Side-chain replacements in an antibody Fv directed at an ISC1229 transposase

The target was the partial transposase in ISC1229 from Saccharolobus solfataricus: MLWKEKDIRGKKTDFYDAEKLENMVNNAREYVNNPLKELVSLYLFMKDVQTKQENRLRRALFLVSDEEKLSEERLEKFSKGDFSDVKLYQLEYTGTVLREIQVLARTLLQTRDVVRFEQN

The starting Fv, numbered sequentially along each chain, was: VH: EVKLDETGGGLVQPGRPMKLSCVASGFTFSDYVMNWVRQSPEKGLEWVAQIKSKDYNYETYYSDSVKGRFTISRDDSKSSVYLQMNNLRAEDMGIYYCTSGDKPPYYWGQGTLVTVSA VL: DVVMTQTPLSLPVSLGDQASISCRSSQSVLYKYGISALHWYLQKPGQSPKLLIYKVSNRASGVPDRFSGSGSGTDFTLKISRVEAEDLGVYFCSQSAYDQYTFGGGTKLEIK

Co-folded model of the target and the binder:
């Protein structure tokens, strides 16, 4: 369909180029005139990423304990390798899982200025 | 070293009450969910009751077979959990274990024998 | 209540053999975060049950790496790669995904 218009060189090519240029200008104007839509899309994407990382951290915490609650204070402790307020199981895998929790906590704190995390 | 020491088992007549006790040591008792699990030759292992920790408002849960007859309770100051068993039946006979931990029950005591005989 | 069905009921083995025990639940035992609340206990003669594997595949402290757990949905398996005399006893699966915790009927691991 549109490929036949591209194959017709001369008059239809000129018409297609003019229509295409008008569409490109209109799209560029919409893009420039709607920066709020772009910021909202980025915010929603970052919020989704934060939620997934929070759930990953809760999963890891639940593996080594019966706990799953997070807070900003708790994330700060975890990011520094401080698990003193967690009721840990004495398990073979705890050290490895705790390192994963520490990394996830650092990542979540690094994004806190952009996207607020959900308290639970 | 974690220890859970059950006491209070013995012989009881049908319809009569009995109270089991369990004293815990080697962990922060108030942080842990506590359970009673019983074992009989005919039914195997049966979870009986659970009491949550202080952080979960001491919520209690019971198996349907004991609901209304048994009451689980705890005293964190004594590191103890209790099972008040009323209107005992022959099917309640077995070894009763005190356990700590929620998902899963992790630490188990040695058990105390409850015999129900006419 | 969730019914936990174990097979076989009795598993005779020679020392050094691989052993495999199946546990099937009557409904999903998925709890939170993609984690199934499915556990394995060993009860040796004259002893109380002891936790072997928790949340499908995680070994409890002091459990040798010849023990492994796997499964998803309603079908779970405990494997022992090389059975030793200390492994003999009754194995129970258990679920803690719901308010009513339930146990399998047990699998007796014994010498041929």
């Amino acid at each position: 369909m549109l490929w036949k218009e591209k194959d017709i060189r001369g008059k239809k090519t000129d018409f297609y180029d003019a229509e295409k240029l008008e569409n490109m200008v209109n799209n560029a104007r919409e893009y420039v005139n709607n920066p709020l839509k772009e910021l909202v899309s980025l915010y929603l994407f970052m919020k989704d990423v934060q939620t997934k990382q929070e759930n990953r951290l809760r999963r890891a915490l639940f593996l080594v304990s019966d706990e799953e609650k997070l807070s900003e204070e708790r994330l700060e402790k975890f990011s520094k390798g401080d698990f003193s307020d967690v009721k840990l199981y004495q398990l073979e895998y705890t050290g490895t899982v705790l390192r994963e929790i520490q990394v996830l906590a650092r990542t979540l704190l690094q994004t806190r200025d952009v996207v607020r995390f959900e308290q639970n | 070293e974690v220890k859970l020491d059950e006491t209070g088992g013995g012989l009881v007549q049908p319809g009569r009450p009995m109270k089991l006790s369990c004293v815990a040591s080697g962990f922060t008792f108030s942080d842990y969910v506590m359970n009673w699990v019983r074992q009989s030759p005919e039914k195997g292992l049966e979870w009986v009751a659970q009491i949550k920790s202080k952080d979960y408002n001491y919520e209690t849960y019971y198996s349907d077979s004991v609901k209304g007859r048994f009451t689980i309770s705890r005293d964190d100051s004594k590191s103890s959990v209790y099972l008040q068993m009323n209107n005992l039946r022959a099917e309640d006979m077995g070894i009763y274990y005190c356990t700590s931990g929620d998902k899963p029950p992790y630490y188990w005591g040695q058990g105390t024998l409850v015999t129900v005989s006419a | 209540d969730v019914v936990m069905t174990q097979t076989p009921l009795s598993l005779p083995v020679s020392l050094g053999d691989q052993a495999s025990i199946s546990c099937r639940s009557s409904q999903s035992v998925l709890y939170k975060y993609g984690i199934s609340a499915l556990h394995w206990y060993l009860q040796k003669p004259g002893q109380s049950p002891k936790l072997l594997i928790y949340k499908v595949s995680n070994r409890a402290s002091g459990v040798p790496d010849r023990f492994s757990g796997s499964g998803s949905g309603t079908d779970f398996t405990l494997k022992i790669s090389r059975v030793e005399a200390e492994d003999l006893g009754v194995y129970f699966c258990s679920q803690s995904a719901y308010d009513q915790y339930t146990f399998g009927g047990g699998t007796k691991l014994e010498i041929k």

All structures were computed rather than measured, so every effect on binding is a prediction.

In trial 1, with light-chain Y31F in place, the target was predicted to be engaged about as well as by the starting design. The replacement removed a hydroxyl from CDR-L1 and kept the aromatic ring. Neither version could be placed reliably on the target, so no contacts could be compared. The starting design remained the parent, the best design so far and the basis for the next trial.

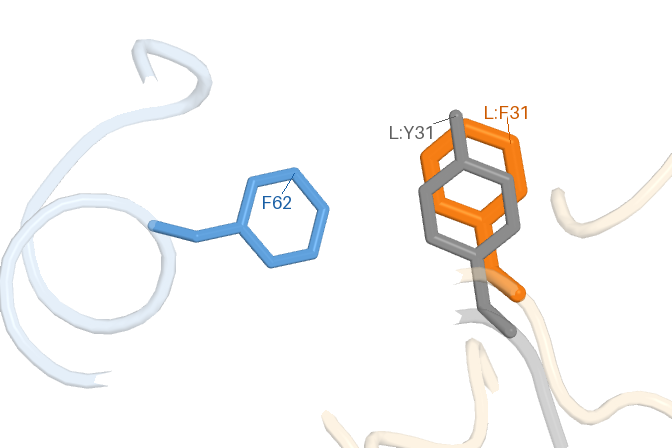
Light-chain Y31F beside target Phe62, with the old side chain gray, the new one orange and the target blue. In every panel, a dashed line is a polar contact in that particular model; the text goes by what most predictions agree on, which may be fewer bonds.

With light-chain Y33I and N58D, the binder in trial 2 was predicted to grip the target worse than the parent. CDR-L1 traded a ring for a branched side chain, and CDR-L2 acquired a negative charge. The binding mode remained uncertain, leaving the decline unexplained, and both replacements were dropped.

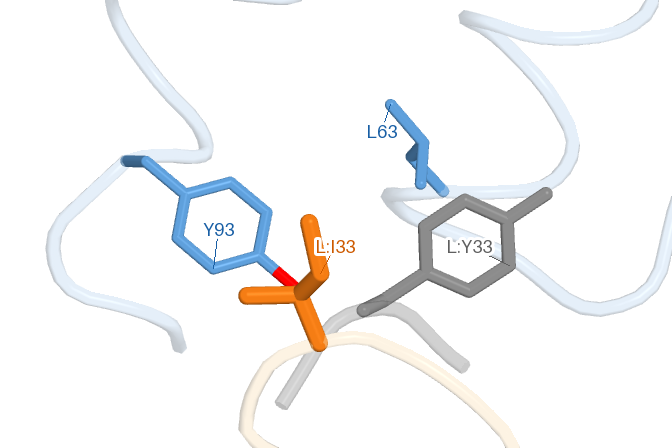
Light-chain Y33I with target Leu63 and Tyr93, the parent laid onto the variant's pose.

For the light-chain K55D and R59Q variant in trial 3, modeled binding deteriorated. The pair removed two positive charges from CDR-L2 and added a negative one. That shift may have suited the target poorly, but there was no dependable complex against which to check the idea. The parent was retained.

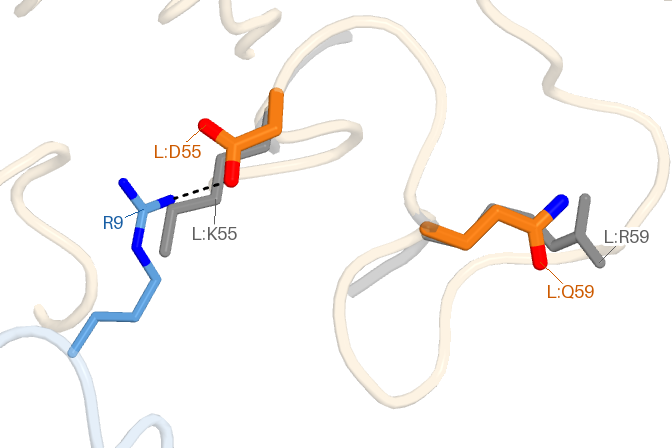
Light-chain K55D and R59Q with target Arg9, the parent laid onto the variant's pose.

For the binder carrying light-chain Q100P in trial 4, the computed association was on par with the parent's. Proline restricts the backbone, but placing it in CDR-L3 did not settle the Fv into a defined position on the target. It was not carried forward.

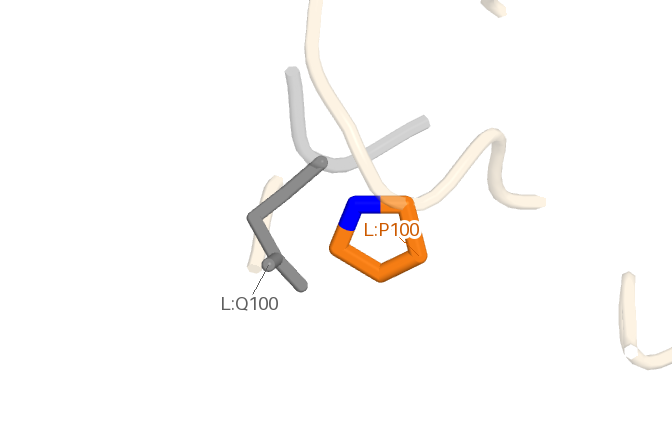
Light-chain Q100P, with no target residue close enough to be drawn.

With light-chain I35V and N58T in trial 5, predicted binding came out about equal to the parent's. The first shortened a hydrophobic side chain in CDR-L1, and the second exchanged one small polar residue for another in CDR-L2. The interface was still unresolved, and neither was kept.

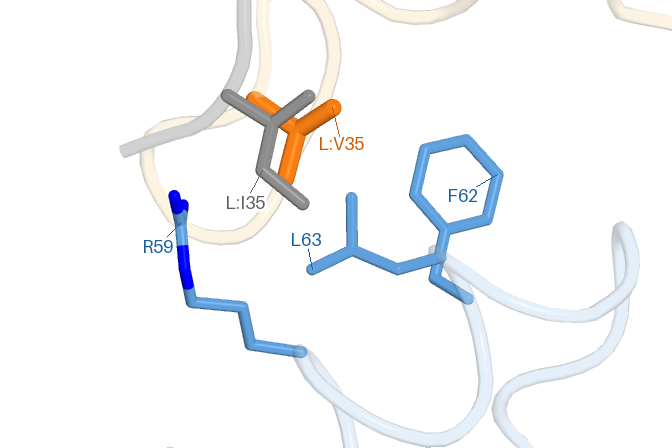
Light-chain I35V with target Arg59, Phe62 and Leu63.

In trial 6, the predicted effect of light-chain K32R and Y33R was reduced engagement of the target. The first preserved a positive charge in CDR-L1, while the second put another in place of an aromatic ring. Losing the ring was the larger chemical change, but no trustworthy contacts tied the result to it. The pair was discarded.

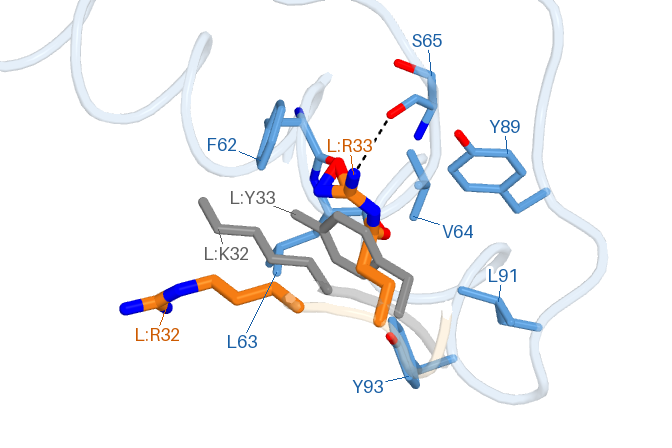
Light-chain K32R and Y33R with target residues including Phe62, Leu63, Tyr89 and Leu91, the parent laid onto the variant's pose.

With heavy-chain D102P and light-chain I35A in trial 7, the target was expected to be engaged less well than by the parent. CDR-H3 lost a carboxylate and a backbone amide hydrogen, and CDR-L1 lost hydrophobic bulk. Either could have mattered, but the modeled complex was too uncertain to say, and the parent stood.

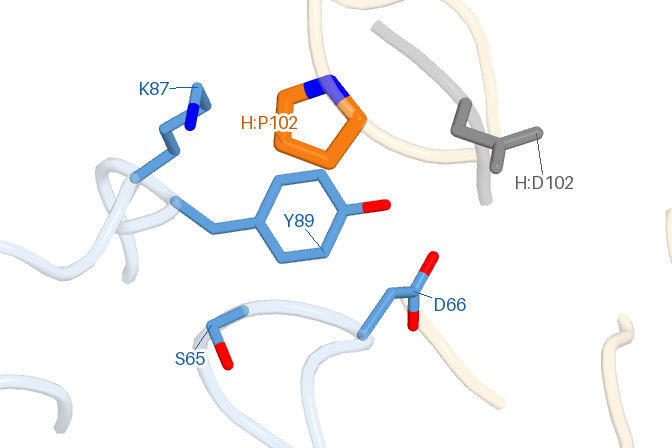
Heavy-chain D102P with target Ser65, Asp66, Lys87 and Tyr89, the parent laid onto the variant's pose.

With light-chain Y54F, the binder in trial 8 was predicted to grip the target better, and it became the parent. For the first time the Fv took up a well-defined position, with light-chain Phe54, a framework residue just before CDR-L2, resting against target Leu91. The only difference was a hydroxyl, which suggested that this polar group had been poorly accommodated beside the leucine.

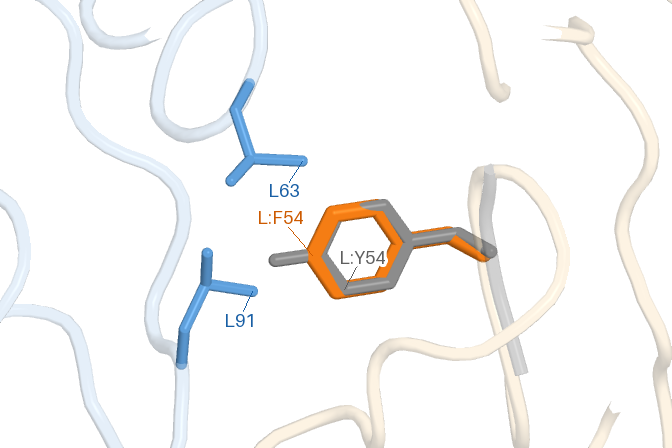
Light-chain Y54F with target Leu63 and Leu91.

For the heavy-chain G101E and light-chain Y33H variant in trial 9, modeled binding was essentially unchanged. In CDR-H3, heavy-chain Gly101 had only grazed target Tyr89, whereas the glutamate lay against it and formed a salt bridge with target Lys87. Light-chain His33 reproduced the tyrosine's interactions: packing against target Arg58, Arg59, Phe62 and Glu68, a backbone hydrogen bond to Arg59 and a hydrogen bond to Glu68. Elsewhere, heavy-chain Asp31 exchanged packing for a backbone hydrogen bond at target Lys87, light-chain Lys32 reached target Glu68, and heavy-chain Lys103 left target Phe62. The added contacts brought no net predicted benefit, and the pair was not adopted.

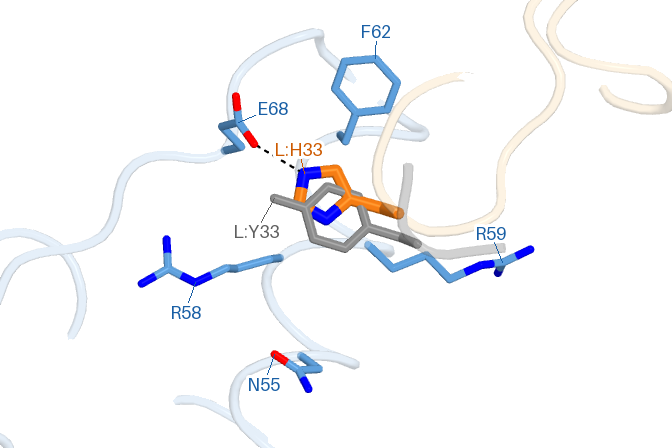
Light-chain Y33H with target Asn55, Arg58, Arg59, Phe62 and Glu68.

For the binder carrying heavy-chain D31N in trial 10, the predicted association matched that of the parent, which was retained. Both aspartate and asparagine at this CDR-H1 position lay against target Lys87. The contact therefore appeared not to depend on a negative charge, although its partner was a lysine.

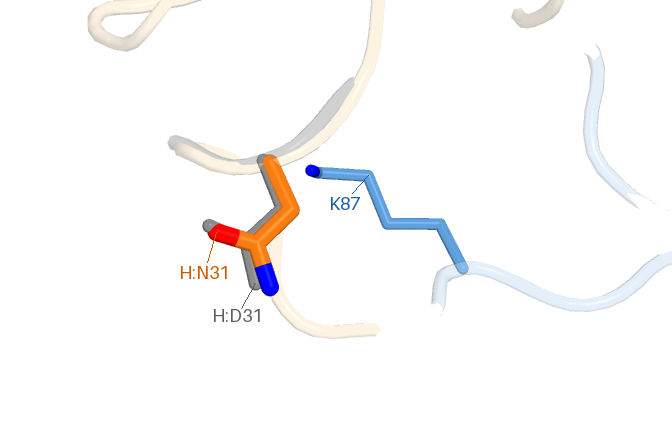
Heavy-chain D31N with target Lys87, the parent laid onto the variant's pose.

With heavy-chain Y107I and light-chain Y33R in trial 11, computed binding came out weaker than the parent's. The complex lost its defined arrangement, and the variant was set aside. Heavy-chain Tyr107 in CDR-H3 had only brushed target Gln90, while light-chain Tyr33 had sat among target Arg58, Arg59, Phe62 and Glu68. An arginine there may have been repelled by the two target arginines. This would agree with trial 6, although neither trial tested Y33R alone.

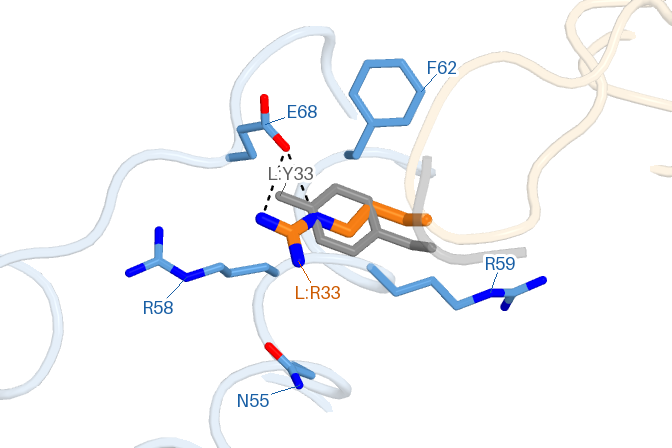
Light-chain Y33R with target Asn55, Arg58, Arg59, Phe62 and Glu68.

In trial 12, the predicted effect of heavy-chain G101K and light-chain Y33F was improved engagement, and both were carried forward. Where glycine had offered almost nothing, heavy-chain Lys101 lay along target Tyr89 and hydrogen-bonded to the backbone of target Lys87 and Leu88. Light-chain Phe33 kept the tyrosine's packing and backbone hydrogen bond but gave up the hydrogen bond to target Glu68, which was evidently dispensable. As in trial 9, light-chain Lys32 gained contact with target Glu68 and heavy-chain Lys103 lost it with target Phe62. Lysine can donate hydrogen bonds to backbone carbonyls and glutamate cannot, which might explain why the two trials differed, but so might their different rings at light-chain position 33.

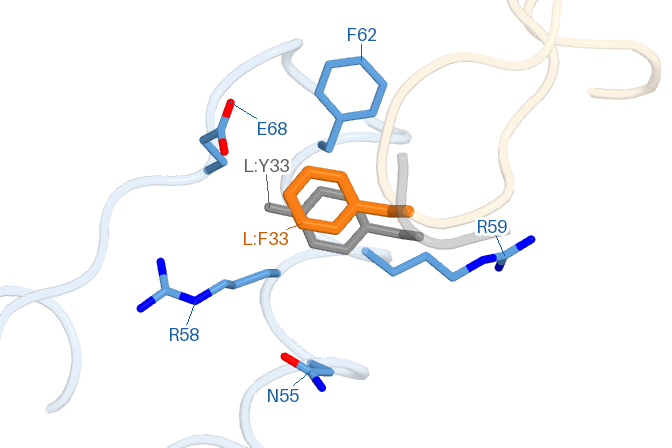
Light-chain Y33F with target Asn55, Arg58, Arg59, Phe62 and Glu68.

With light-chain I35V, N58L and S61K in place in trial 13, the target was predicted to be engaged better, and all three entered the parent. Light-chain Val35 touched target Arg59, Phe62 and Leu63, as isoleucine had. In CDR-L2, light-chain Leu58 kept the asparagine's contact with target Leu63 and added Tyr93. Light-chain Lys61 preserved the serine's packing and main-chain hydrogen bond with target Gln90 and extended to Leu91, while light-chain Arg59 came to rest on target Glu92. Wider nonpolar contact by CDR-L2 was a plausible source of the gain, though no replacement was isolated.

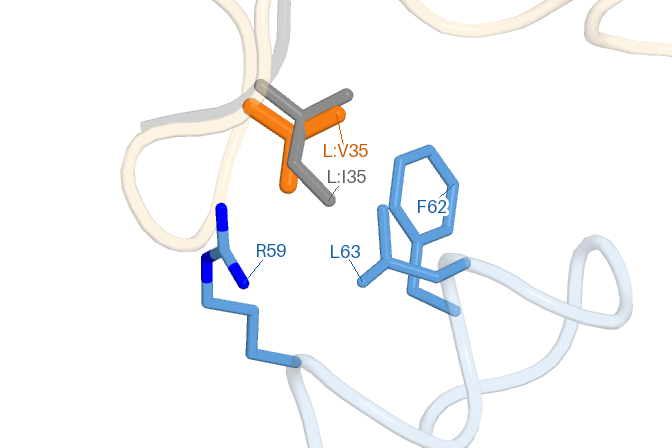
Light-chain I35V with target Arg59, Phe62 and Leu63.

For the binder carrying heavy-chain K103H and light-chain F54G in trial 14, the modeled association was favored over the parent's, and both replacements were kept. Heavy-chain His103 retained the lysine's backbone hydrogen bonds to target Asp66 and Tyr89 and packed against Phe62 and Asp66. Light-chain Phe54 had touched target Tyr89 and Leu91, whereas glycine made no lasting contact. However, light-chain Leu58 now reached target Leu91, and heavy-chain Lys101 gained a hydrogen bond to the backbone of target Ser65. Removing the ring may have let neighboring loops settle closer, in which case trial 8 could also have reflected relief of crowding. Alternatively, the histidine may have outweighed a cost of the glycine.

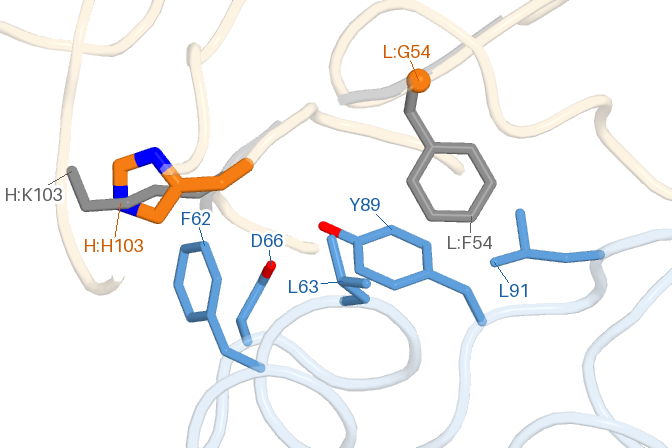
Heavy-chain K103H and light-chain F54G with target Phe62, Leu63, Asp66, Tyr89 and Leu91.

With heavy-chain Y106E and light-chain F33Q and L58V in trial 15, predicted binding came out far weaker than the parent's, and none was kept. In CDR-H3, heavy-chain Glu106 still touched target Tyr89 and bonded to the backbone of Gln90, but lost the tyrosine's packing against Gln90. Light-chain Val58 reached target Leu91 but no longer Leu63. Light-chain Gln33 kept the phenylalanine's contacts and added a hydrogen bond to target Glu68. Bonds to the target backbone also shifted, from Ser65 and Lys87 to Leu88 for heavy-chain Lys101, and from Leu63 to Ser65 for light-chain Lys55. Since many contacts survived, the large decline may have reflected poorer nonpolar burial after two rings were removed and a leucine shortened. Their separate shares could not be determined.

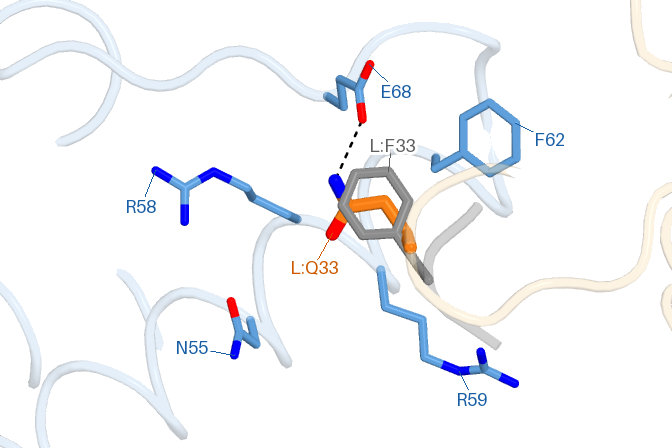
Light-chain F33Q with target Asn55, Arg58, Arg59, Phe62 and Glu68.

The best design overall came from trial 14. It carried heavy-chain G101K and K103H and light-chain Y33F, I35V, Y54G (by way of phenylalanine), N58L and S61K. Its interface was modeled with confidence, and it was predicted to bind far better than the starting design.

Its sequence was: VH: EVKLDETGGGLVQPGRPMKLSCVASGFTFSDYVMNWVRQSPEKGLEWVAQIKSKDYNYETYYSDSVKGRFTISRDDSKSSVYLQMNNLRAEDMGIYYCTSKDHPPYYWGQGTLVTVSA VL: DVVMTQTPLSLPVSLGDQASISCRSSQSVLYKFGVSALHWYLQKPGQSPKLLIGKVSLRAKGVPDRFSGSGSGTDFTLKISRVEAEDLGVYFCSQSAYDQYTFGGGTKLEIK

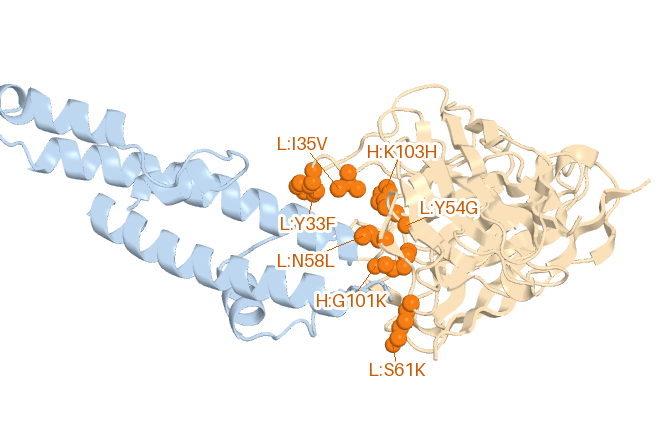
The whole final complex, with the target pale blue, the binder pale orange and the side chains that differ from the start as orange spheres.

Taken together, the predictions favored a binder that covered both the target's helical residues Arg58, Arg59, Phe62 and Leu63 and its loop from Lys87 to Glu92. The helix was met by aromatic rings at light-chain positions 31 and 33 and a branched hydrophobic residue at 35, while light-chain Leu58 bridged target Leu63 and Leu91. Around target Tyr89, the favored combination was a long hydrogen-bond donor at heavy-chain position 101, histidine at 103, proline at 104 and tyrosine at 106. Light-chain Lys32 and Lys55 supplied positive partners for target Glu68 and Asp66, respectively. Backbone hydrogen bonds tied heavy-chain positions 102 to 104 to target Asp66 and Tyr89, and light-chain positions 59, 61 and 62 to target Gln90 and Glu92.

The predictions disfavored tyrosine at light-chain position 54, where the best design needed no side chain at all. With less certainty, because these replacements were made in combination, they also argued against a nonaromatic residue at light-chain position 33, especially arginine, against added acidic residues in CDR-L2, against trimming light-chain position 35 to alanine or 58 to valine, and against proline at heavy-chain position 102 or glutamate at 106.